# Fitting an antibody to a cold-shock domain

The target is a cold-shock domain (CSD) protein from Lentilactobacillus: MLKGTIKSYNSKNAFGFIKQEAGEDLFFFKNAFPEDQYHRIQENAKVTYVVVEGQKGPQAAKAQIED

The starting binder is an antibody Fv: VH: QVQLVQSGAEVKKPGSSVKVSCKASGGDFSFSYTIWVRQAPGQGLEWMGRIIPVRDTTNYAQKFQGRVTITADKSTTTAYMELSSLRSEDTAVYYCARDPFSEGYWITDDWGQGTLVTVSS VL: DIQMTQSPSTLSASVGDRVTITCRASQSVGDYLAWYQQKPGKAPKLLIYKASSLQSGVPSRFSGSGSGTEFTLTISSLQPDDFATYYCQQDRGRTSTFGQGTKLEIK

Backbone model:
């Protein structure tokens, strides 16, 4: 599991970007997170995740909000 | 709803550079890709590259890597494509297009009017 | 970059005909495939996205099929407004690629 922080989230379109410990900011769609965590998706949240190949290249999967 | 208005036609000399602007109104500029596509006279569409302003990330087609620079200005909702070391083969109409994310998928849904760049000596 | 090859390059057909256009990718693109229509002097218009989904406002005589490396655009009954050039576009990964185009001409 990789660690990062949510850099930005557009709740209208339900996607955002994770600032990774290394590398480029990483795209995520809200469904990368468990449904019971959707209300916690916000800027500066600490997250764990894995990287998979999506439509535009790398994106987050199996994401979890940590606090 | 989304309108993309591009800068006007240009005539350039070989070896120079051109910078085409694409002003977006409506939509969510920061959270949409802006893509750049060109079309030489009588030829097909050629994907050049893209940018998404919120991440400030660019991707370029291999053919243009090293010659193309795509940028965005969030305050003016304007994307730019600059192509350097121009040759006659670069004569084309250059399009920008909006590529937003909706319901799990990125879809190119709106195009600018095109900008003719003519490279001649 | 993934190569996209369209066939045929030019197609002559009559109003009412059923026409098909094929696009092949050099490697799998899943369903990240779009079809565009373009008329002279105009920007391209999206017809089909995600290989088979019809864009809003596009007539139902247009359909798309396929996945992976081979895709087909079908016009079930050709109308006068359909004479144009058609492009496929793969959009998987960091870069995208258009096919070379298919010009559909009136017979």
């Amino acid at each position: 599991m990789l660690k990062g922080t949510i850099k930005s989230y557009n709740s209208k379109n339900a996607f955002g970007f994770i600032k990774q410990e290394a590398g480029e900011d990483l795209f995520f769609f809200k469904n990368a997170f468990p449904e019971d965590q959707y209300h916690r998706i916000q800027e500066n949240a600490k997250v764990t995740y894995v990287v998979v190949e999506g439509q535009k290249g790398p994106q987050a999967a199996k994401a979890q909000i940590e606090d | 709803q989304v309108q993309l208005v591009q800068s006007g036609a240009e005539v350039k000399k070989p070896g120079s550079s051109v910078k085409v602007s694409c002003k977006a109104s409506g939509g969510d500029f920061s959270f949409s890709y802006t893509i750049w596509v060109r079309q030489a006279p009588g030829q097909g569409l050629e994907w050049m590259g893209r940018i998404i302003p919120v991440r400030d990330t660019t991707n370029y087609a291999q053919k243009f890597q090293g010659r193309v620079t795509i940028t965005a200005d969030k305050s003016t909702t304007t994307a730019y494509m600059e192509l350097s070391s121009l040759r006659s083969e670069d004569t084309a109409v250059y399009y920008c297009a909006r590529d937003p994310f909706s319901e799990g998928y990125w879809i190119t849904d709106d195009w600018g009017q095109g900008t003719l760049v003519t490279v001649s000596s | 970059d993934i190569q996209m090859t369209q066939s045929p390059s030019t197609l002559s057909a009559s109003v009412g005909d059923r026409v098909t256009i094929t696009c092949r990718a050099s490697q799998s693109v899943g369903d990240y495939l779009a079809w565009y229509q373009q008329k002279p002097g105009k920007a391209p218009k999206l017809l089909i996205y995600k290989a088979s989904s019809l864009q809003s406002g596009v007539p139902s005589r247009f359909s798309g099929s396929g996945s992976g490396t081979e895709f087909t655009l079908t016009i079930s009954s050709l109308q006068p407004d359909d004479f144009a050039t058609y492009y496929c576009q793969q959009d998987r990964g960091r870069t995208s690629t258009f096919g070379q185009g298919t010009k559909l001409e009136i017979k």

The site spans strands carrying the target's aromatic F15, F17, F27 and F29, a loop with acidic E24 and D25, and another with Q55 and K56. Antibody residues are marked HC (heavy chain) or LC (light chain) and numbered sequentially along each chain; unmarked residues belong to the target. All structures and binding effects here are computed, not measured.

## The light chain and the Q55–K56 loop

Problem: Rank LC Y32R/R94T against the starting design, the initial running best. Which is predicted to bind more strongly?

Solution: The starting design, by far. There, LC Y32 rests against Q55, while LC R94 forms a salt bridge with E24 and leans on P58. The candidate has no reliable modelled placement. Losing the bridge may contribute, but the mutations' effects cannot be separated.

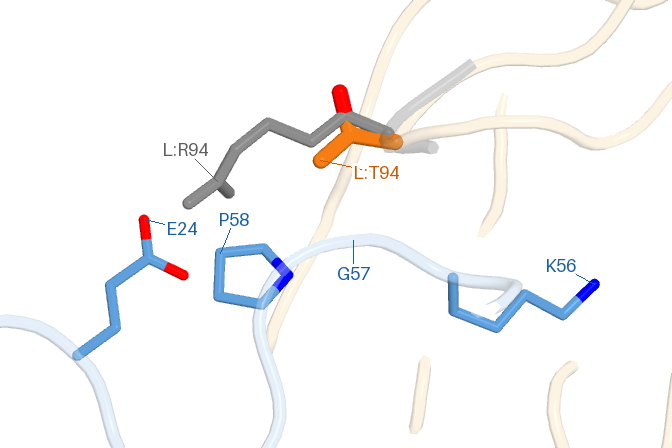
LC R94T overlaid on the earlier pose near E24 and P58, with the old side chain gray, the new one orange and target residues blue. In every panel, a dashed line is a polar contact in that particular model; only those that persist from model to model count as bonds in the text.

Problem: Does LC D91E/G93Q weaken the predicted interaction?

Solution: Yes, it weakens it. LC D91 hydrogen-bonds to Q55 and pairs with the charge of K56; the longer glutamate keeps only the salt bridge. Glutamine at LC 93 loses glycine's backbone hydrogen bond to Q55, and the binder shifts. Charge pairing alone seems insufficient to preserve the fit, though either mutation could be responsible.

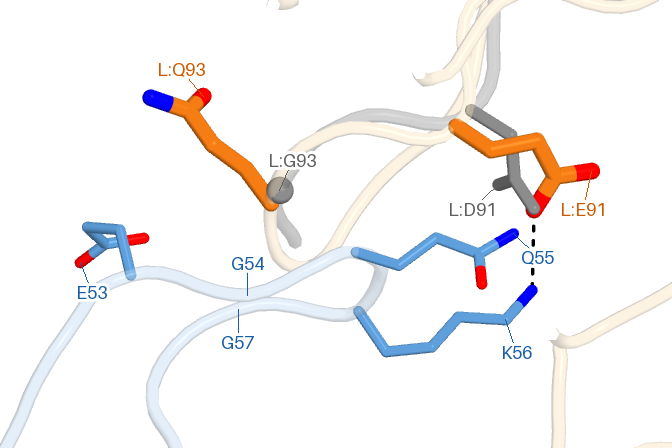
LC D91E/G93Q beside G54, Q55 and K56.

## Around K56 and the aromatic face

Problem: Any predicted binding penalty from HC D99Y?

Solution: Yes, a large one. HC D99, in CDR-H3, forms its own salt bridge with K56. Tyrosine replaces that negative charge with a bulky neutral ring, probably a poor partner for the lysine's charged tip. No dependable bound arrangement emerges.

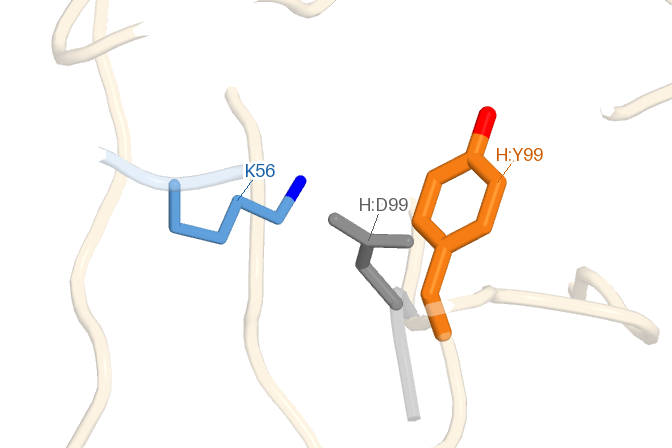
HC D99Y overlaid on the earlier pose beside K56.

Problem: Could HC D99W give the binder a tighter modelled hold?

Solution: No, a far looser one is predicted. Tryptophan is larger still and equally unable to form the K56 salt bridge. Its contacts are uncertain, so the cause could be lost charge, crowding or both.

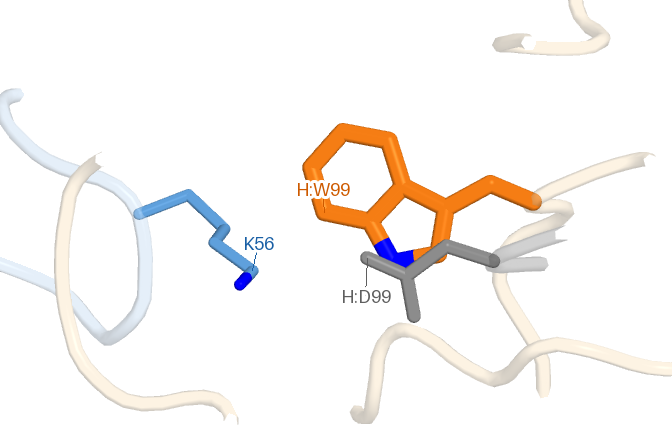
HC D99W next to K56.

Problem: How does HC F101Q affect the computed thermodynamic favourability of binding?

Solution: It goes down sharply. HC F101, also in CDR-H3, nestles against F15, F27 and F29. Polar glutamine presumably cannot cover this greasy patch as a ring does, and the candidate cannot be placed with confidence.

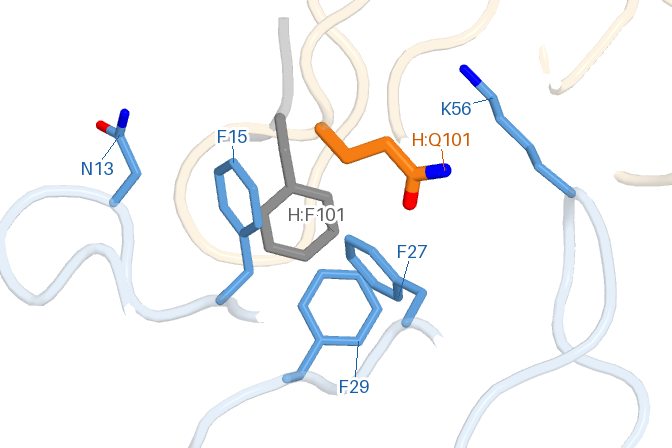
HC F101Q facing F15, F27 and F29.

Problem: Rank LC D91Y against the running best. Which has the stronger predicted binding?

Solution: The running best, by a wide margin. The short aspartate in CDR-L3 serves both Q55 and K56, whereas the tyrosine candidate has no trustworthy pose. As at HC 99, a neutral ring seems ill-suited to replacing an acid beside the lysine.

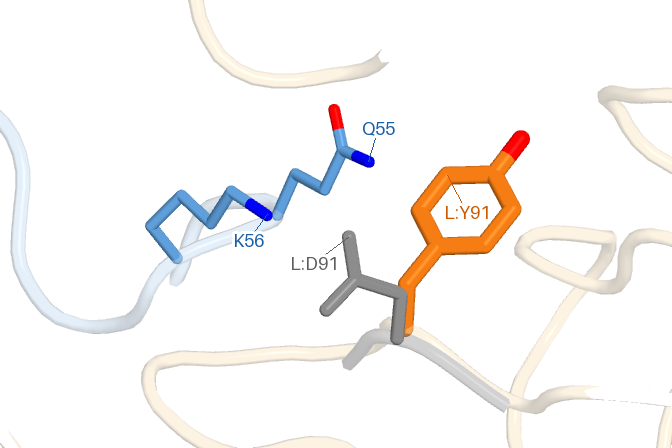
LC D91Y superimposed on the earlier pose, with Q55 and K56.

## CDR-H2 beside F17

Problem: Does HC R55G weaken the modelled interaction?

Solution: No, the predicted interaction tightens, and this candidate becomes the running best. HC R55 lies against F17 and D25 and hydrogen-bonds to the D25 backbone, while glycine only grazes K7, F17 and D25. These contacts do not explain the gain. Removing a positive charge near K7, or relaxing the antibody loop, might help.

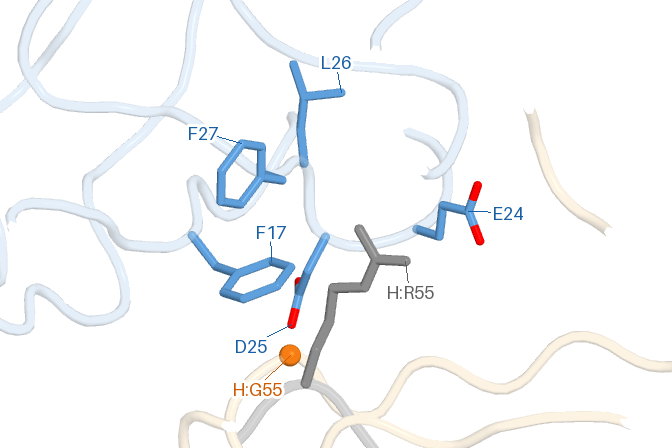
HC R55G near F17, E24 and D25.

## The residues flanking Q55

Problem: Any computed binding penalty from HC W106D/LC D91Y?

Solution: Yes, a heavy one. HC W106 links the aromatic face to the loop, touching F15, F27, Q55 and K56, with a backbone hydrogen bond to Q55. Aspartate offers little comparable surface, and the candidate finds no convincing placement. However, LC D91Y is very damaging alone, so the tryptophan's share is unknown.

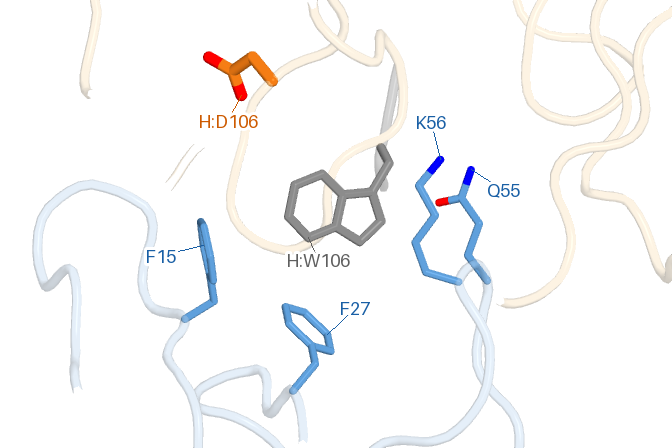
HC W106D overlaid on the earlier pose among F15, F27, Q55 and K56.

Problem: Could LC D91S tighten the predicted hold?

Solution: No, it loosens it. Serine merely brushes Q55, giving up aspartate's hydrogen bond and its salt bridge to K56. Since even a small replacement costs something, those interactions probably matter in themselves, and tyrosine's steeper penalty may reflect added bulk.

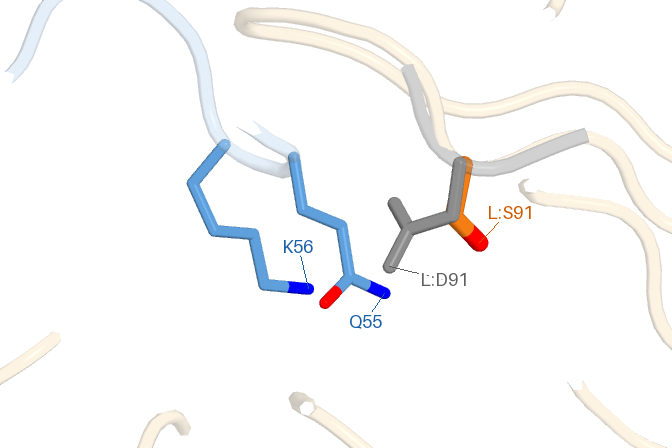
LC D91S beside Q55 and K56.

Problem: How does HC G104A/LC Y32H affect the predicted favourability of binding?

Solution: It falls steeply. HC G104 sits just within reach of F29, and LC Y32 covers G54 and Q55; the new contacts cannot be assigned reliably. Alanine might restrict the CDR-H3 backbone, or histidine might suit the target loop poorly, but neither is tested alone.

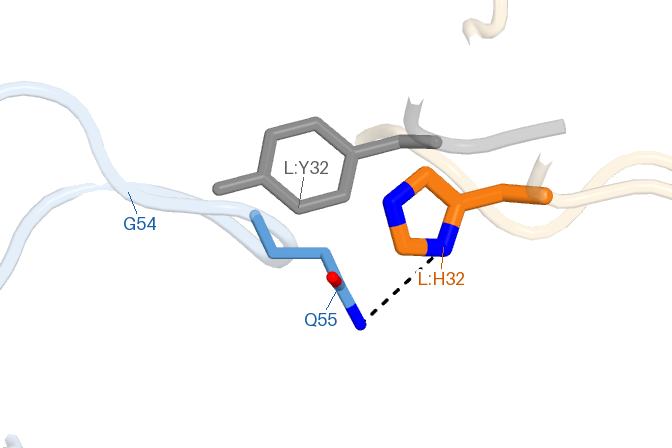
LC Y32H alongside G54 and Q55.

## The heavy chain across strands and loops

Problem: Rank HC F31W against the running best. Which is expected to bind more strongly?

Solution: The candidate is predicted to be stronger, so HC F31W joins HC R55G in the running best. In CDR-H1, phenylalanine meets Y9, N10 and F15; tryptophan keeps these contacts and also reaches S8. Its broader ring plausibly covers more of the strand surface.

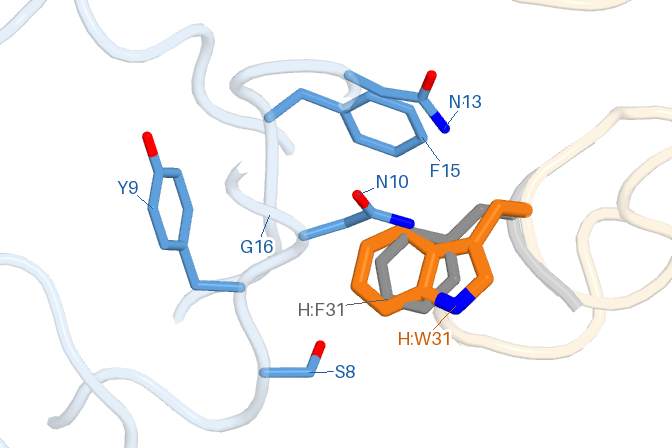
HC F31W against S8, Y9, N10 and F15.

Problem: Does HC D99E weaken the computed interaction?

Solution: No, it is essentially unaffected, and the running best stays. Glutamate preserves the K56 salt bridge, while elsewhere HC D28 gains a hydrogen bond to N13 without evident net benefit. Set beside the aromatic replacements, this suggests that charge matters more here than the acid's exact length.

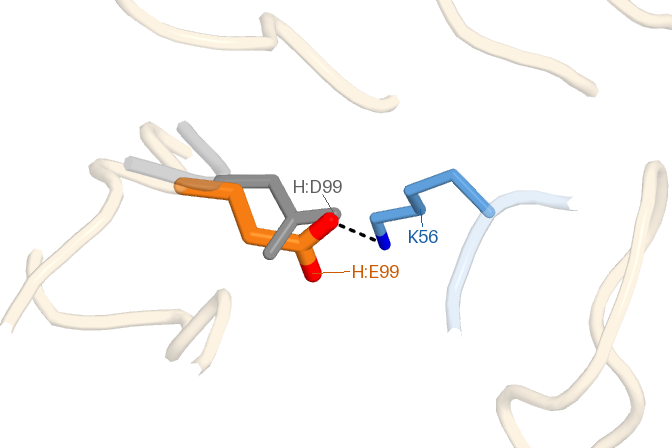
HC D99E beside K56.

Problem: Any predicted binding penalty from HC G55T/LC Y32D?

Solution: None; it's a bonus, and both mutations enter the running best. Threonine settles against F17 and D25, which glycine only skims, and aspartate keeps tyrosine's contact with Q55. Elsewhere, HC I52 loses contact with F15. A compact neutral residue at HC 55 may restore packing without arginine's charge, but the gain belongs to the pair.

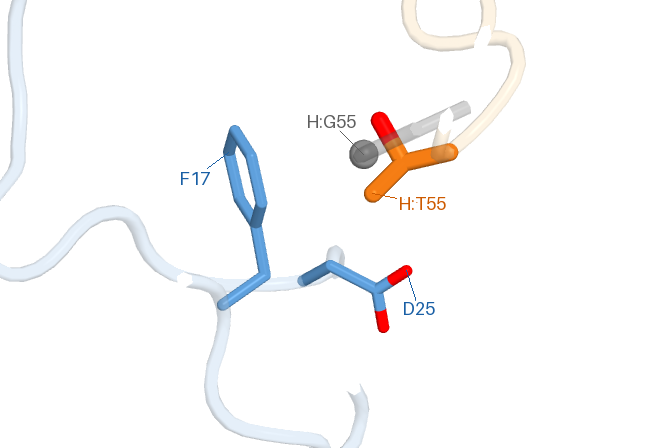
HC G55T next to F17 and D25.

## The rim of the interface

Problem: Could HC S102E give a tighter modelled hold?

Solution: No, the predicted hold stays similar, so the mutation is left behind. Neither serine nor glutamate makes lasting contact with the target. Although it neighbours HC F101, the new charge apparently has no partner.

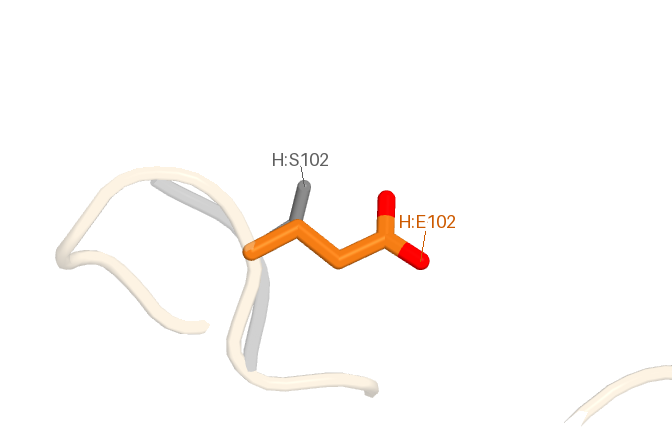
HC S102E, with no target residue close enough to draw.

Problem: How does LC G30Y affect the computed favourability of binding?

Solution: It is about unchanged, and the running best stands. Neither glycine nor tyrosine at this CDR-L1 position steadily engages the target. LC R92 picks up a hydrogen bond to the E53 backbone and contact with G54, but these bring no clear advantage.

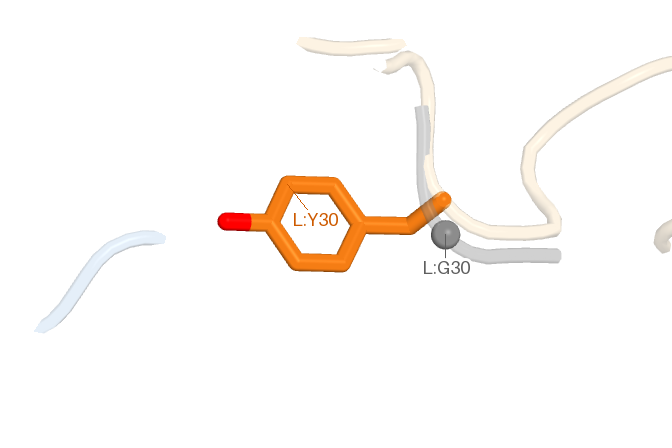
LC G30Y, with no target residue near enough to show.

Problem: Rank HC T57G/D99E against the running best. Which is predicted to bind more strongly?

Solution: Neither; they look equivalent, and the pair is not kept. Glycine removes HC T57's glancing contact with E24, while glutamate again maintains the K56 salt bridge. That faint contact appears dispensable.

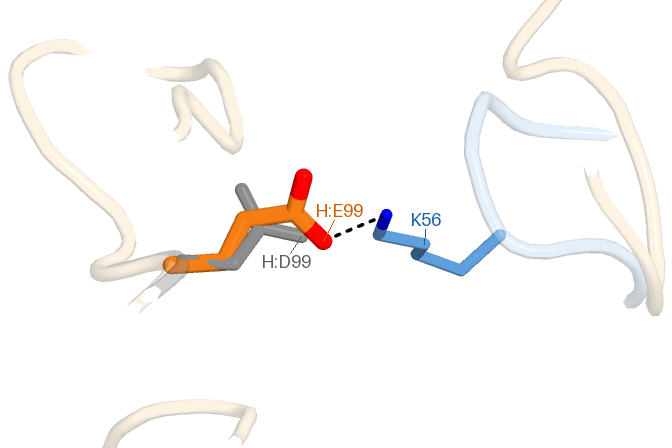
The HC D99E mutation of this pair, with K56.

## Between E24 and P58

Problem: Does LC R94L weaken the predicted interaction?

Solution: Yes, it does. Arginine bridges to E24 and rests on P58, whereas leucine only lightly touches K56 and P58. This position seems to benefit from a long side chain with a positive tip that reaches the acid.

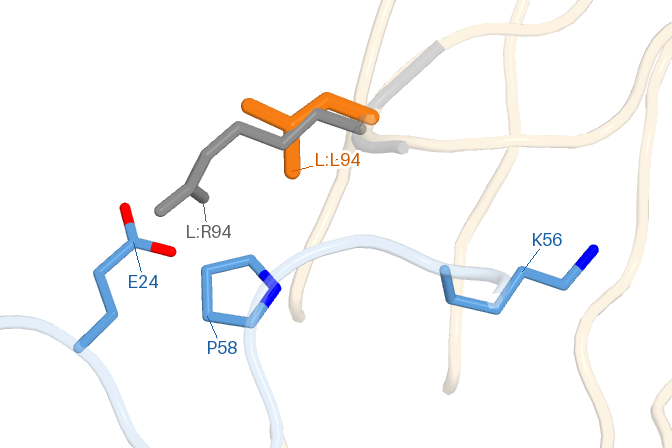
LC R94L among E24, K56 and P58.

Problem: Any modelled binding penalty from HC R50N/LC R94W?

Solution: Yes, a severe one. HC R50 lies along K56 and hydrogen-bonds to its backbone despite their like charges; the shorter asparagine has no steady contact. Tryptophan at LC 94 retains contact with P58 but loses the E24 salt bridge. Both losses may contribute, in unknown proportions.

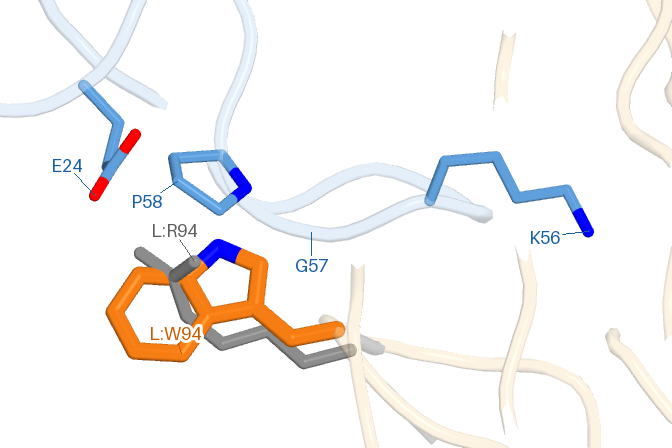
LC R94W near E24, K56 and P58.

## What this target wants

The best design overall carries HC F31W/R55T and LC Y32D. It has a confidently modelled interface and is predicted to bind far better than the start.

Its sequence is: VH: QVQLVQSGAEVKKPGSSVKVSCKASGGDFSWSYTIWVRQAPGQGLEWMGRIIPVTDTTNYAQKFQGRVTITADKSTTTAYMELSSLRSEDTAVYYCARDPFSEGYWITDDWGQGTLVTVSS VL: DIQMTQSPSTLSASVGDRVTITCRASQSVGDDLAWYQQKPGKAPKLLIYKASSLQSGVPSRFSGSGSGTEFTLTISSLQPDDFATYYCQQDRGRTSTFGQGTKLEIK

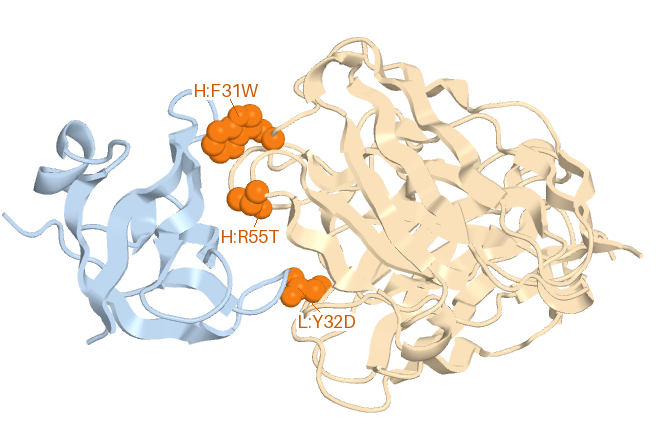
The whole final complex, with the target pale blue, the binder pale orange and side chains that differ from the start as orange spheres.

The predictions favour acids around K56: aspartate at LC 91, where it also bonds to Q55, and either aspartate or glutamate at HC 99. They also favour arginine at LC 94, opposite E24. HC R50, HC W106 and LC G93 hold the Q55–K56 loop and look worth keeping, although each is changed only alongside another mutation.

On the strands, the predictions favour aromatic cover, with phenylalanine at HC 101 and tryptophan at HC 31. A small neutral residue suits HC 55 better than arginine, though threonine there and aspartate at LC 32 are supported only together.

The changes to avoid, on these predictions, are rings in place of the acids beside K56, a polar substitute such as glutamine at HC 101, and loss of the positive charge facing E24. Adding charge or bulk at rim positions that never engage the target brings little expected return.